Target, a VOC domain-containing protein: MHQHGKINYVEFPARDLIATKSFFSEAFGWTFTDYGPDYTAFSDEGLDGGFYRADMHSEPSKGAALIVFYSESLEQTEINVRQTGGKIVQAIFDFPGGRRFHFVEPSGNEFAVWSDK

Starting antibody Fv: VH: QVQLVQSGGGVVQPRRSLRLSCAASGFTFSDSAMHWVRQAPGKGLEWVAVISFDGSYKYYADSVKGRFTVSRDNSKNTLYLQMNSLRAEDTSVYYCARAPPFPGYHFPFGPGPDTWGQGTLVTVSS VL: QPVLTQPPSASGSPGQRVTISCSGSSSSYENSPVNWYQQLPGTAPKLLIYSNNKRPSGVPDRFSGSKSGTSASLAISGLQSEDEAVYYCAAYDSSGSSILVFGGGTKLTVL

Co-folded model of the target and the binder:
């Protein structure tokens, strides 16, 4: 159900849609809906969104929004990310609210995972 | 109420041209991608073309590439199909159909059609 | 070229349940959402099911859809004479040049 004034949808580029879908499916259990060869959508993963085929990537250091997952088991999530084709670009570090790491998925988009545990 | 009202069909000789029109009402036309789908007499549905909400992307079935052009005028809420170099096998009822709104900007065609026009018969015969 | 295959015909008696299948020829349909359309004689197609199993407003709940992998199914329970129509499945081809593909259609006869 759409709610007025709430964040509703996000989009990311992906140069390798197949690899990106496999990564999120294996590491985070995501499922996808394919709209032709150049677009796939996800829903019910905290926010709805899509990946579109393009030779670019989301880089927060250049001003792209950082999407941050929550995990109850941060070290296990880091292992899962590495084992499914993600690359850790900032190892687990502390901050006043908890702990976090950053990764890049197979198409080069950067994300983070945080935990208060 | 979403409505799509079609016009412009008729009988035409091979190698001639015809333009179909589809007038939209009851929704924001400029927010929706639009399809053309045809049906030869006694046959099934065949997708023909799609045009994005702003007209910047257009895709065609192989059977009509180079001969048909889809276009739209968002100020008149009207979809068009220009059919050139017509052949006997183009004889069909032509339907326009609306794709429902979709938030993905980079797939501007949205989900498959939800509302269809009444159809316009095009007969190509000598 | 990927296709969606439907049986050309189906039949049932009033009150019974019928199922119409739609089989994708390629794994490219595995994650593609399937729509179903009803075409009554002499009329335009009407959306019956979207996103595999969802009904638009005004479609009776005796129509239902399902999908497993590259295969989709339309089920009609409590069959009525007004259900006599041609039924088409449609899906995106995520591997090819066509954006939208229709199945060949299934002519349902109510006996």
């Amino acid at each position: 159900m759409h709610q007025h004034g709430k964040i509703n949808y996000v989009e990311f580029p992906a140069r390798d849609l197949i690899a990106t879908k496999s990564f999120f499916s294996e590491a985070f259990g995501w499922t996808f809906t394919d709209y032709g060869p150049d677009y796939t959508a996800f829903s019910d993963e905290g926010l709805d969104g899509g990946f579109y085929r393009a030779d670019m990537h989301s880089e927060p250091s250049k001003g792209a929004a950082l999407i941050v997952f929550y995990s109850e088991s941060l070290e296990q999530t880091e292992i899962n990310v590495r084992q499914t084709g993600g690359k850790i670009v900032q190892a687990i570090f502390d901050f006043p609210g908890g702990r976090r790491f950053h990764f890049v998925e197979p198409s080069g988009n950067e994300f983070a995972v945080w935990s208060d545990k | 109420q979403v409505q799509l009202v079609q016009s412009g069909g008729g009988v035409v000789q091979p190698r001639r041209s015809l333009r179909l029109s589809c007038a939209a009402s009851g929704f924001t036309f400029s927010d929706s991608a639009m399809h053309w789908v045809r049906q030869a007499p006694g046959k099934g549905l065949e997708w023909v073309a799609v045009i994005s909400f702003d007209g910047s992307y257009k895709y065609y079935a192989d059977s009509v590439k180079g001969r048909f052009t889809v276009s739209r005028d968002n100020s008149k809420n009207t979809l068009y199909l220009q059919m050139n170099s017509l052949r006997a096998e183009d004889t069909s009822v032509y339907y326009c159909a609306r794709a429902p709104p979709f938030p993905g900007y980079h797939f501007p065609f949205g989900p498959g059609p939800d509302t269809w026009g009444q159809g316009t018969l095009v007969t190509v015969s000598s | 070229q990927p296709v969606l295959t439907q049986p050309p015909s189906a039949s049932g008696s009033p009150g019974q349940r019928v199922t119409i299948s739609c089989s994708g020829s390629s794994s490219s349909y595995e994650n593609s959402p399937v729509n179903w359309y009803q075409q009554l004689p002499g009329t335009a197609p009407k959306l019956l099911i979207y996103s595999n199993n969802k009904r638009p407003s005004g479609v009776p709940d005796r129509f239902s859809g399902s999908k497993s992998g590259t295969s989709a199914s339309l089920a009609i329970s409590g069959l009525q004479s007004e259900d006599e129509a041609v039924y088409y499945c449609a899906a995106y081809d995520s591997s090819g040049s066509s954006i939208l593909v229709f199945g060949g259609g299934t002519k349902l006869t109510v006996l």

The site combined strand residues Tyr9, Glu11, Tyr39 and Tyr52 of the target with its loop from Phe32 to Pro37, near Lys21 on a helix. Residues were numbered sequentially along each chain, without an antibody numbering scheme. All structures and outcomes described here were computed, and none was measured.

At the start, the heavy-chain CDR-H3 loop covered the strands. Its Phe102 and Phe107 lay against target Tyr35 and Tyr39, its Pro103 met target Tyr9, and its Tyr105 and His106 hydrogen-bonded to target Glu11. The light chain ran alongside the target loop, with light-chain Asn31 bonded backbone to backbone with target Asp34 and light-chain Tyr92 resting on target Tyr35.

## Variant 1: the margins of the site

Heavy-chain Gly104 was changed to Asn, light-chain Ser32 to Ile and light-chain Asp93 to Met. The original residues only grazed the target: the glycine at Tyr9, Glu11 and Tyr39, the serine at Asp34, and the aspartate at Gly36 and Pro37.

In the model, these mutations left the antibody far worse at binding, and the starting design was kept. No reliable binding arrangement emerged. Glycine fits spaces and backbone shapes that other residues cannot, so its loss may have disturbed CDR-H3, but either light-chain mutation could also have been responsible.

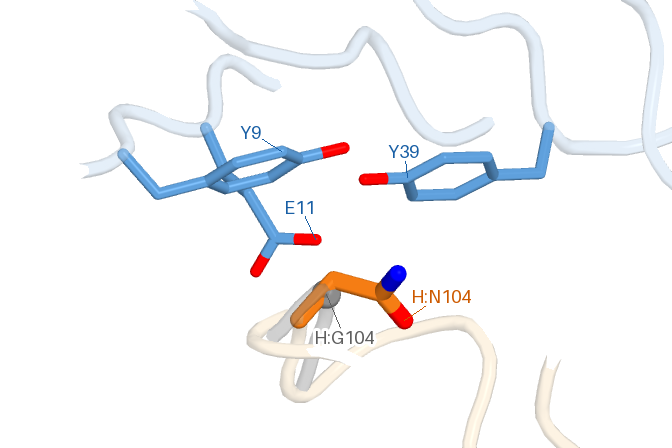
Heavy-chain Gly104 to Asn near target Tyr9, Glu11 and Tyr39, with the old side chain gray, the new one orange and target residues blue. Here and below, any dashes link polar atoms that lie close in one sampled model; the text counts only contacts that most of the models share.

## Variant 2: a tyrosine, an aspartate and a proline

Heavy-chain Tyr105 became Phe, heavy-chain Asp114 became Gly and light-chain Pro33 became Ala. The tyrosine had bonded to target Glu11 through its backbone, the aspartate had no lasting target contact, and the proline had rested on target Thr33 and Tyr35.

The predicted outcome was an improvement, and all three mutations were carried forward. Heavy-chain Phe105 kept the backbone bond, while heavy-chain Gly114 stayed clear of the target. Light-chain Ala33 still touched target Tyr35 and now bonded to the backbone of target Asp34. Light-chain Ser51 also gained a hydrogen bond to target Tyr35, although light-chain Ser94 stopped packing against target Gly36.

Proline lacks a backbone NH, and alanine supplies one. That offered a plausible explanation, though no mutation was tested alone.

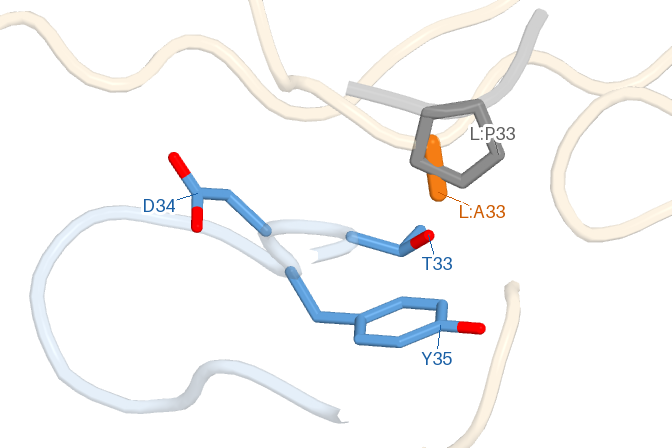
Light-chain Pro33 to Ala beside target Thr33, Asp34 and Tyr35.

## Variant 3: light-chain position 98

Light-chain Ser98, in CDR-L3 and only just within reach of target Pro37 and Asp38, was changed to Met.

Predicted affinity rose relative to the best design so far, and the mutation was kept. The methionine packed against target Pro37, probably because its flexible, nonpolar side chain suited the proline ring better than a short hydroxyl-bearing one. The effect may also have been indirect: heavy-chain His106 now reached target Tyr39, and light-chain Ser94 hydrogen-bonded to the backbone of target Gly36.

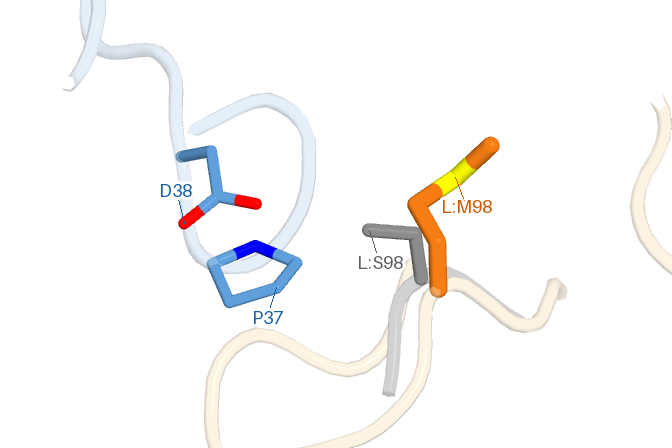
Light-chain Ser98 to Met near target Pro37 and Asp38.

## Variant 4: larger light-chain residues

In the light chain, Ser51 was changed to Met, Gly96 to Trp and Met98 to Phe. The serine had hydrogen-bonded to target Tyr35, while the glycine had skimmed target Pro37 and the methionine had packed against it.

With these mutations, the antibody was expected to bind much more loosely, and none was retained. The complex could not be modelled with confidence. Crowding around the target loop and removal of the serine hydroxyl were both possible causes.

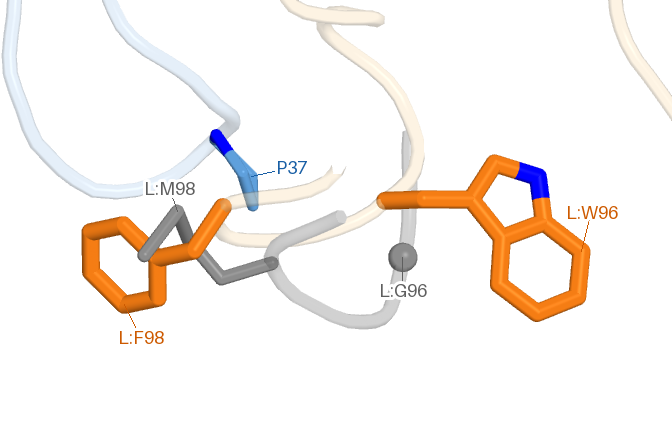
Light-chain Met98 to Phe and Gly96 to Trp, with target Pro37.

## Variant 5: light-chain position 51

Light-chain Ser51, the CDR-L2 partner of target Tyr35, was changed to Tyr alone.

The model showed a much poorer binder, and serine stayed. The tyrosine preserved the hydrogen bond and added packing against target Tyr35. However, light-chain Ala33 lost its hold on target Asp34 and Tyr35, and light-chain Ser94 traded its bond to target Gly36 for simple packing. The large ring apparently gained its contact by displacing neighbouring parts of the interface.

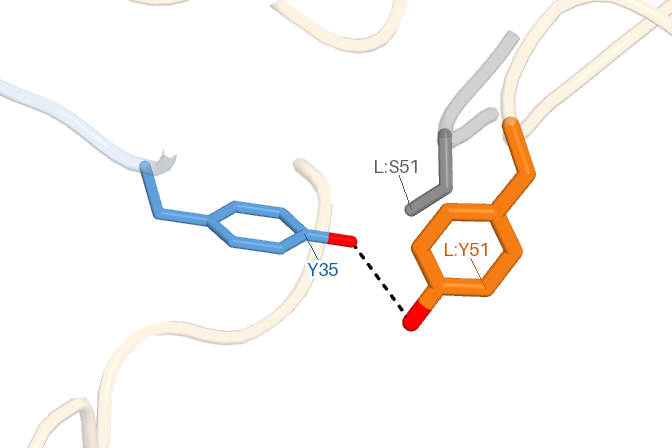
Light-chain Ser51 to Tyr beside target Tyr35.

## Variant 6: small side chains

Heavy-chain Ala33, a CDR-H1 residue with no stable target contact, became Gly. Light-chain Ser94, which had bonded to the backbone of target Gly36, became Ala.

The computed result was better binding, and both mutations joined the best design so far. Heavy-chain Gly33 made no lasting contact either, and light-chain Ala94 merely brushed target Asp34, Gly36 and Pro37. The serine's hydrogen bond was evidently dispensable in this combination, but the contacts did not explain the gain.

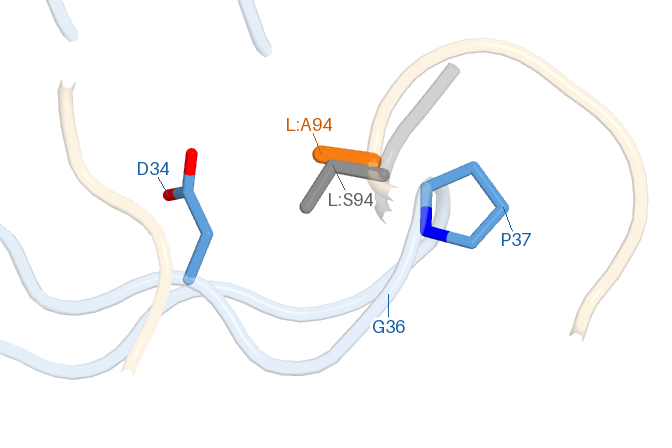
Light-chain Ser94 to Ala near target Asp34, Gly36 and Pro37.

## Variant 7: moving polar groups

Heavy-chain Phe105 was returned to Tyr, heavy-chain Pro111 became Asp and light-chain Ser51 became Gly. The phenylalanine's backbone had bonded to target Glu11. The proline had grazed target Tyr35, and the serine had hydrogen-bonded to it.

Predicted affinity fell far below that of the best design so far, which was retained. Heavy-chain Tyr105 kept the backbone bond, and heavy-chain Asp111 both bonded to and packed against target Tyr35, but light-chain Gly51 lost contact. Together with the Met and Tyr variants, this suggested that light-chain position 51 needed to be both small and able to hydrogen-bond. Replacing a rigid proline with a charged residue may also have been costly.

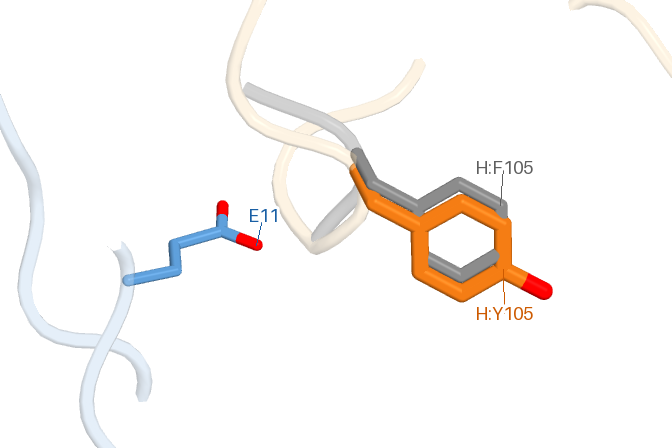
Heavy-chain Phe105 to Tyr beside target Glu11.

## Variant 8: CDR-H1 and CDR-H2

Heavy-chain Ser32 was changed to Asn and heavy-chain Tyr57 to Lys. Neither original residue had consistently touched the target.

The antibody was predicted to bind about as before, and the mutations were not adopted. The new side chains also stayed off the target, which probably explained why even an added charge mattered little.

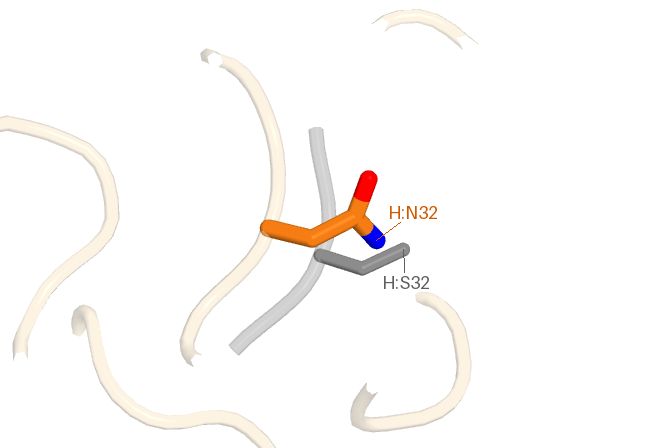
Heavy-chain Ser32 to Asn, with no target residue close enough to be drawn.

## Variant 9: neighbours in CDR-H3

Heavy-chain His106 became Glu and heavy-chain Phe107 became Tyr. The histidine had bonded to target Glu11 through backbone and side chain, and had packed against target Glu11, Tyr39 and Tyr52. The phenylalanine had lain against target Tyr35 and Tyr39.

In the model, the pair weakened binding greatly and was discarded. Heavy-chain Glu106 retained only the backbone bond and the contact with target Tyr52. Heavy-chain Tyr107 kept its packing and added a bond to the backbone of target Tyr35, a residue that heavy-chain Pro111 now also packed against. Placing a carboxylate beside target Glu11 was the likelier problem, although the two mutations were not separated.

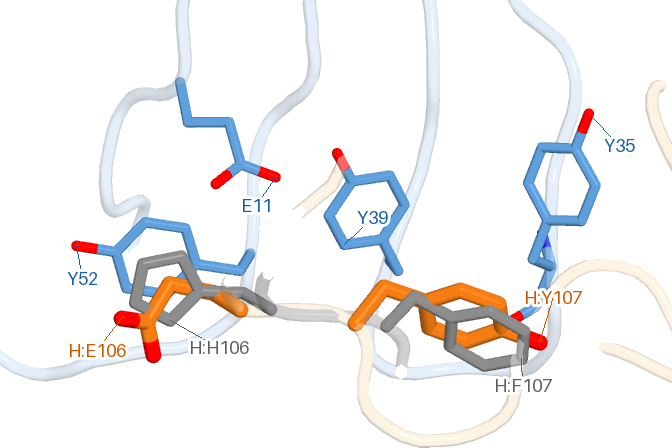
Heavy-chain His106 to Glu and Phe107 to Tyr, with target Glu11, Tyr35, Tyr39 and Tyr52.

## Variant 10: the strands and Thr33 of the target

Heavy-chain Pro103 was changed to Phe, heavy-chain His106 to Thr and light-chain Asn52 to Leu. The proline had rested on target Tyr9, the histidine had engaged target Glu11, Tyr39 and Tyr52, and the asparagine had scarcely reached target Thr33.

The predicted outcome was a steep decline, so the best design so far stood. Yet new contacts appeared. Heavy-chain Phe103 met target His2 as well as Tyr9, heavy-chain Phe105 reached target Tyr9, and light-chain Leu52 packed against target Thr33. Heavy-chain Pro111 and light-chain Ser51 both pressed on target Tyr35.

Heavy-chain Thr106 kept the hydrogen bonding to target Glu11 but missed target Tyr39. Losing that ring contact, or the proline's restraint on CDR-H3, may have outweighed the additions.

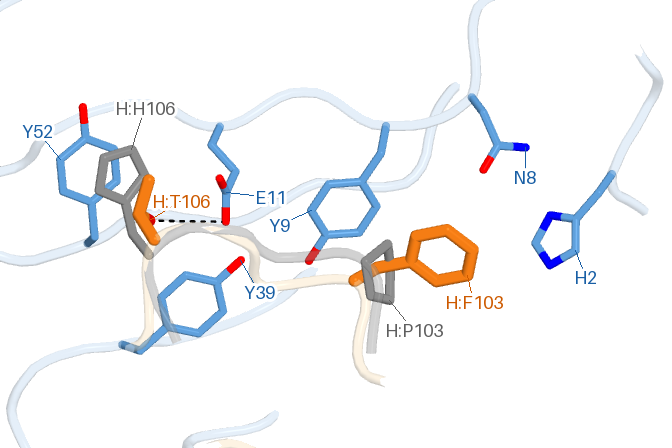
Heavy-chain His106 to Thr and Pro103 to Phe, with target His2, Asn8, Tyr9, Glu11, Tyr39 and Tyr52.

## Variant 11: aromatic substitutions

Heavy-chain Phe102, which had packed against target Tyr35 and Tyr39, became Tyr. Light-chain Met98, by then only lightly touching target Gly36 and Pro37, became Trp.

Computed affinity dropped sharply, and neither mutation was kept. Heavy-chain Tyr102 packed against target Tyr9 instead of its former partners, light-chain Trp98 only grazed target Tyr35 and Tyr39, and heavy-chain His106 lost target Tyr39. The added hydroxyl or the bulky indole may have disrupted the cluster of aromatic rings.

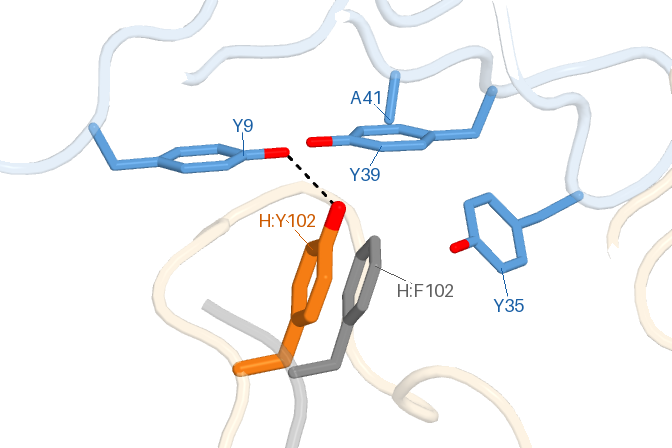
Heavy-chain Phe102 to Tyr, with target Tyr9, Tyr35, Tyr39 and Ala41.

## Variant 12: heavy-chain position 106

Heavy-chain His106, in contact with target Glu11, Tyr39 and Tyr52, was changed to Lys alone.

The antibody was expected to bind more loosely, and histidine was retained. Lysine kept the backbone bond and the packing against target Glu11 and Tyr52, and heavy-chain Pro111 again settled against target Tyr35. Despite its opposite charge, however, the lysine side chain made no hydrogen bond to target Glu11, and it missed target Tyr39. Compared with Glu, Thr and Lys, histidine seemed to succeed by combining hydrogen bonding with a flat ring that fitted among the tyrosines.

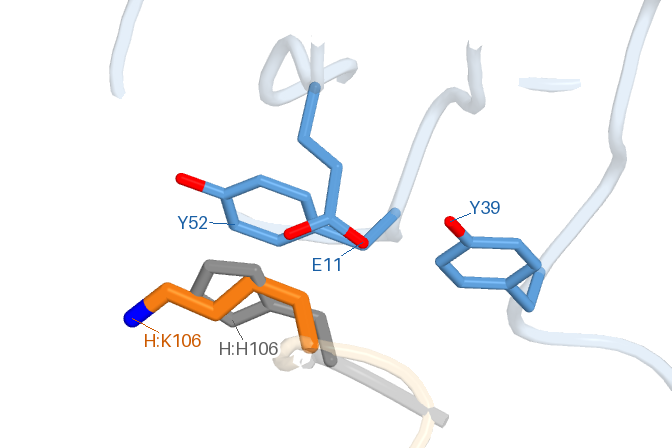
Heavy-chain His106 to Lys, with target Glu11, Tyr39 and Tyr52.

## Variant 13: light-chain position 30

Light-chain Glu30, a CDR-L1 residue without a persistent target contact, was changed to Ala.

Modelled binding was essentially unchanged, and the glutamate stayed. Alanine made no steady contact either, suggesting that this charge contributed little to the interface.

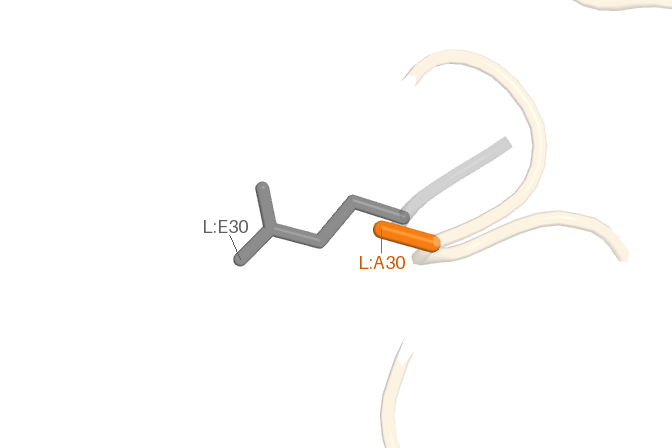
Light-chain Glu30 to Ala, with no target residue near enough to be shown.

## Variant 14: CDR-H3 and CDR-L1

Heavy-chain Phe102 became Asp and light-chain Asn31 became Ser. The phenylalanine had lain against target Tyr35 and Tyr39, and the asparagine had bonded backbone to backbone with target Asp34.

The prediction was a large loss of binding, and both mutations were set aside. Light-chain Ser31 kept the backbone bond and added a side-chain bond to target Asp34, while heavy-chain Pro111 packed against target Tyr35. But heavy-chain Asp102 left the target, and heavy-chain His106 lost target Tyr39. As in the Tyr102 variant, the loss of phenylalanine's packing against the two tyrosines was a likely, though not isolated, cause.

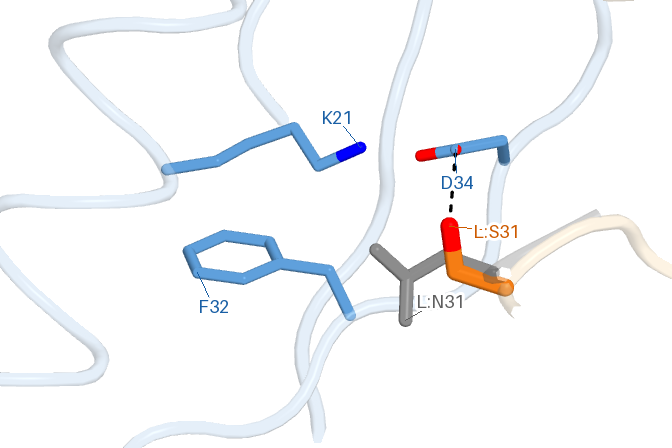
Light-chain Asn31 to Ser, with target Lys21, Phe32 and Asp34.

## What the target asked of a binder

The best design overall was variant 6: VH: QVQLVQSGGGVVQPRRSLRLSCAASGFTFSDSGMHWVRQAPGKGLEWVAVISFDGSYKYYADSVKGRFTVSRDNSKNTLYLQMNSLRAEDTSVYYCARAPPFPGFHFPFGPGPGTWGQGTLVTVSS VL: QPVLTQPPSASGSPGQRVTISCSGSSSSYENSAVNWYQQLPGTAPKLLIYSNNKRPSGVPDRFSGSKSGTSASLAISGLQSEDEAVYYCAAYDASGSMILVFGGGTKLTVL

It carried heavy-chain Ala33 to Gly, Tyr105 to Phe and Asp114 to Gly, together with light-chain Pro33 to Ala, Ser94 to Ala and Ser98 to Met. It was predicted to bind far better than the starting design, with moderate confidence in the modelled interface.

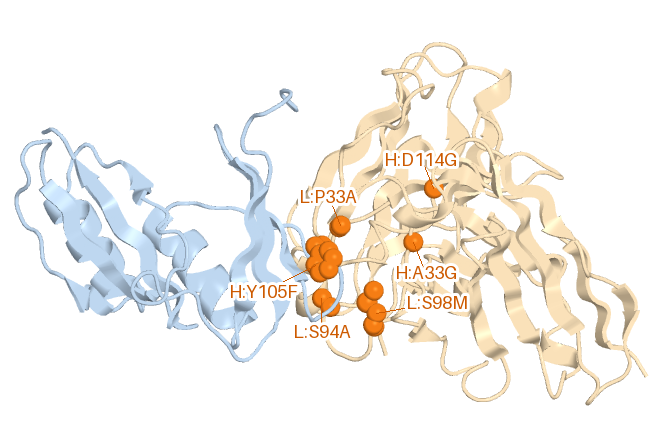
The final complex, with the target pale blue, the binder pale orange and side chains that differ from the start as orange spheres.

In the heavy chain, the predictions favored phenylalanines at positions 102 and 107 against target Tyr35 and Tyr39, with Pro103 on target Tyr9. They favored backbone bonds from heavy-chain positions 105 and 106 to target Glu11, and histidine at 106 to join side-chain hydrogen bonding with packing against target Tyr39 and Tyr52.

In the light chain, they favored backbone pairing of Asn31 and Ala33 with target Asp34, a small hydroxyl-bearing residue at position 51 and the ring of Tyr92 beside target Tyr35, and flexible methionine at position 98 near target Pro37.

They argued against bulk at light-chain position 51 and against replacing heavy-chain His106, even with a positive charge. Less certainly, because the mutations came in groups, they disfavored polar substitutions at heavy-chain position 102, large rings at light-chain positions 96 and 98, and the loss of heavy-chain Gly104 or Pro103. Extra contacts did not raise predicted affinity when they came at the expense of the aromatic cluster or the backbone pairing.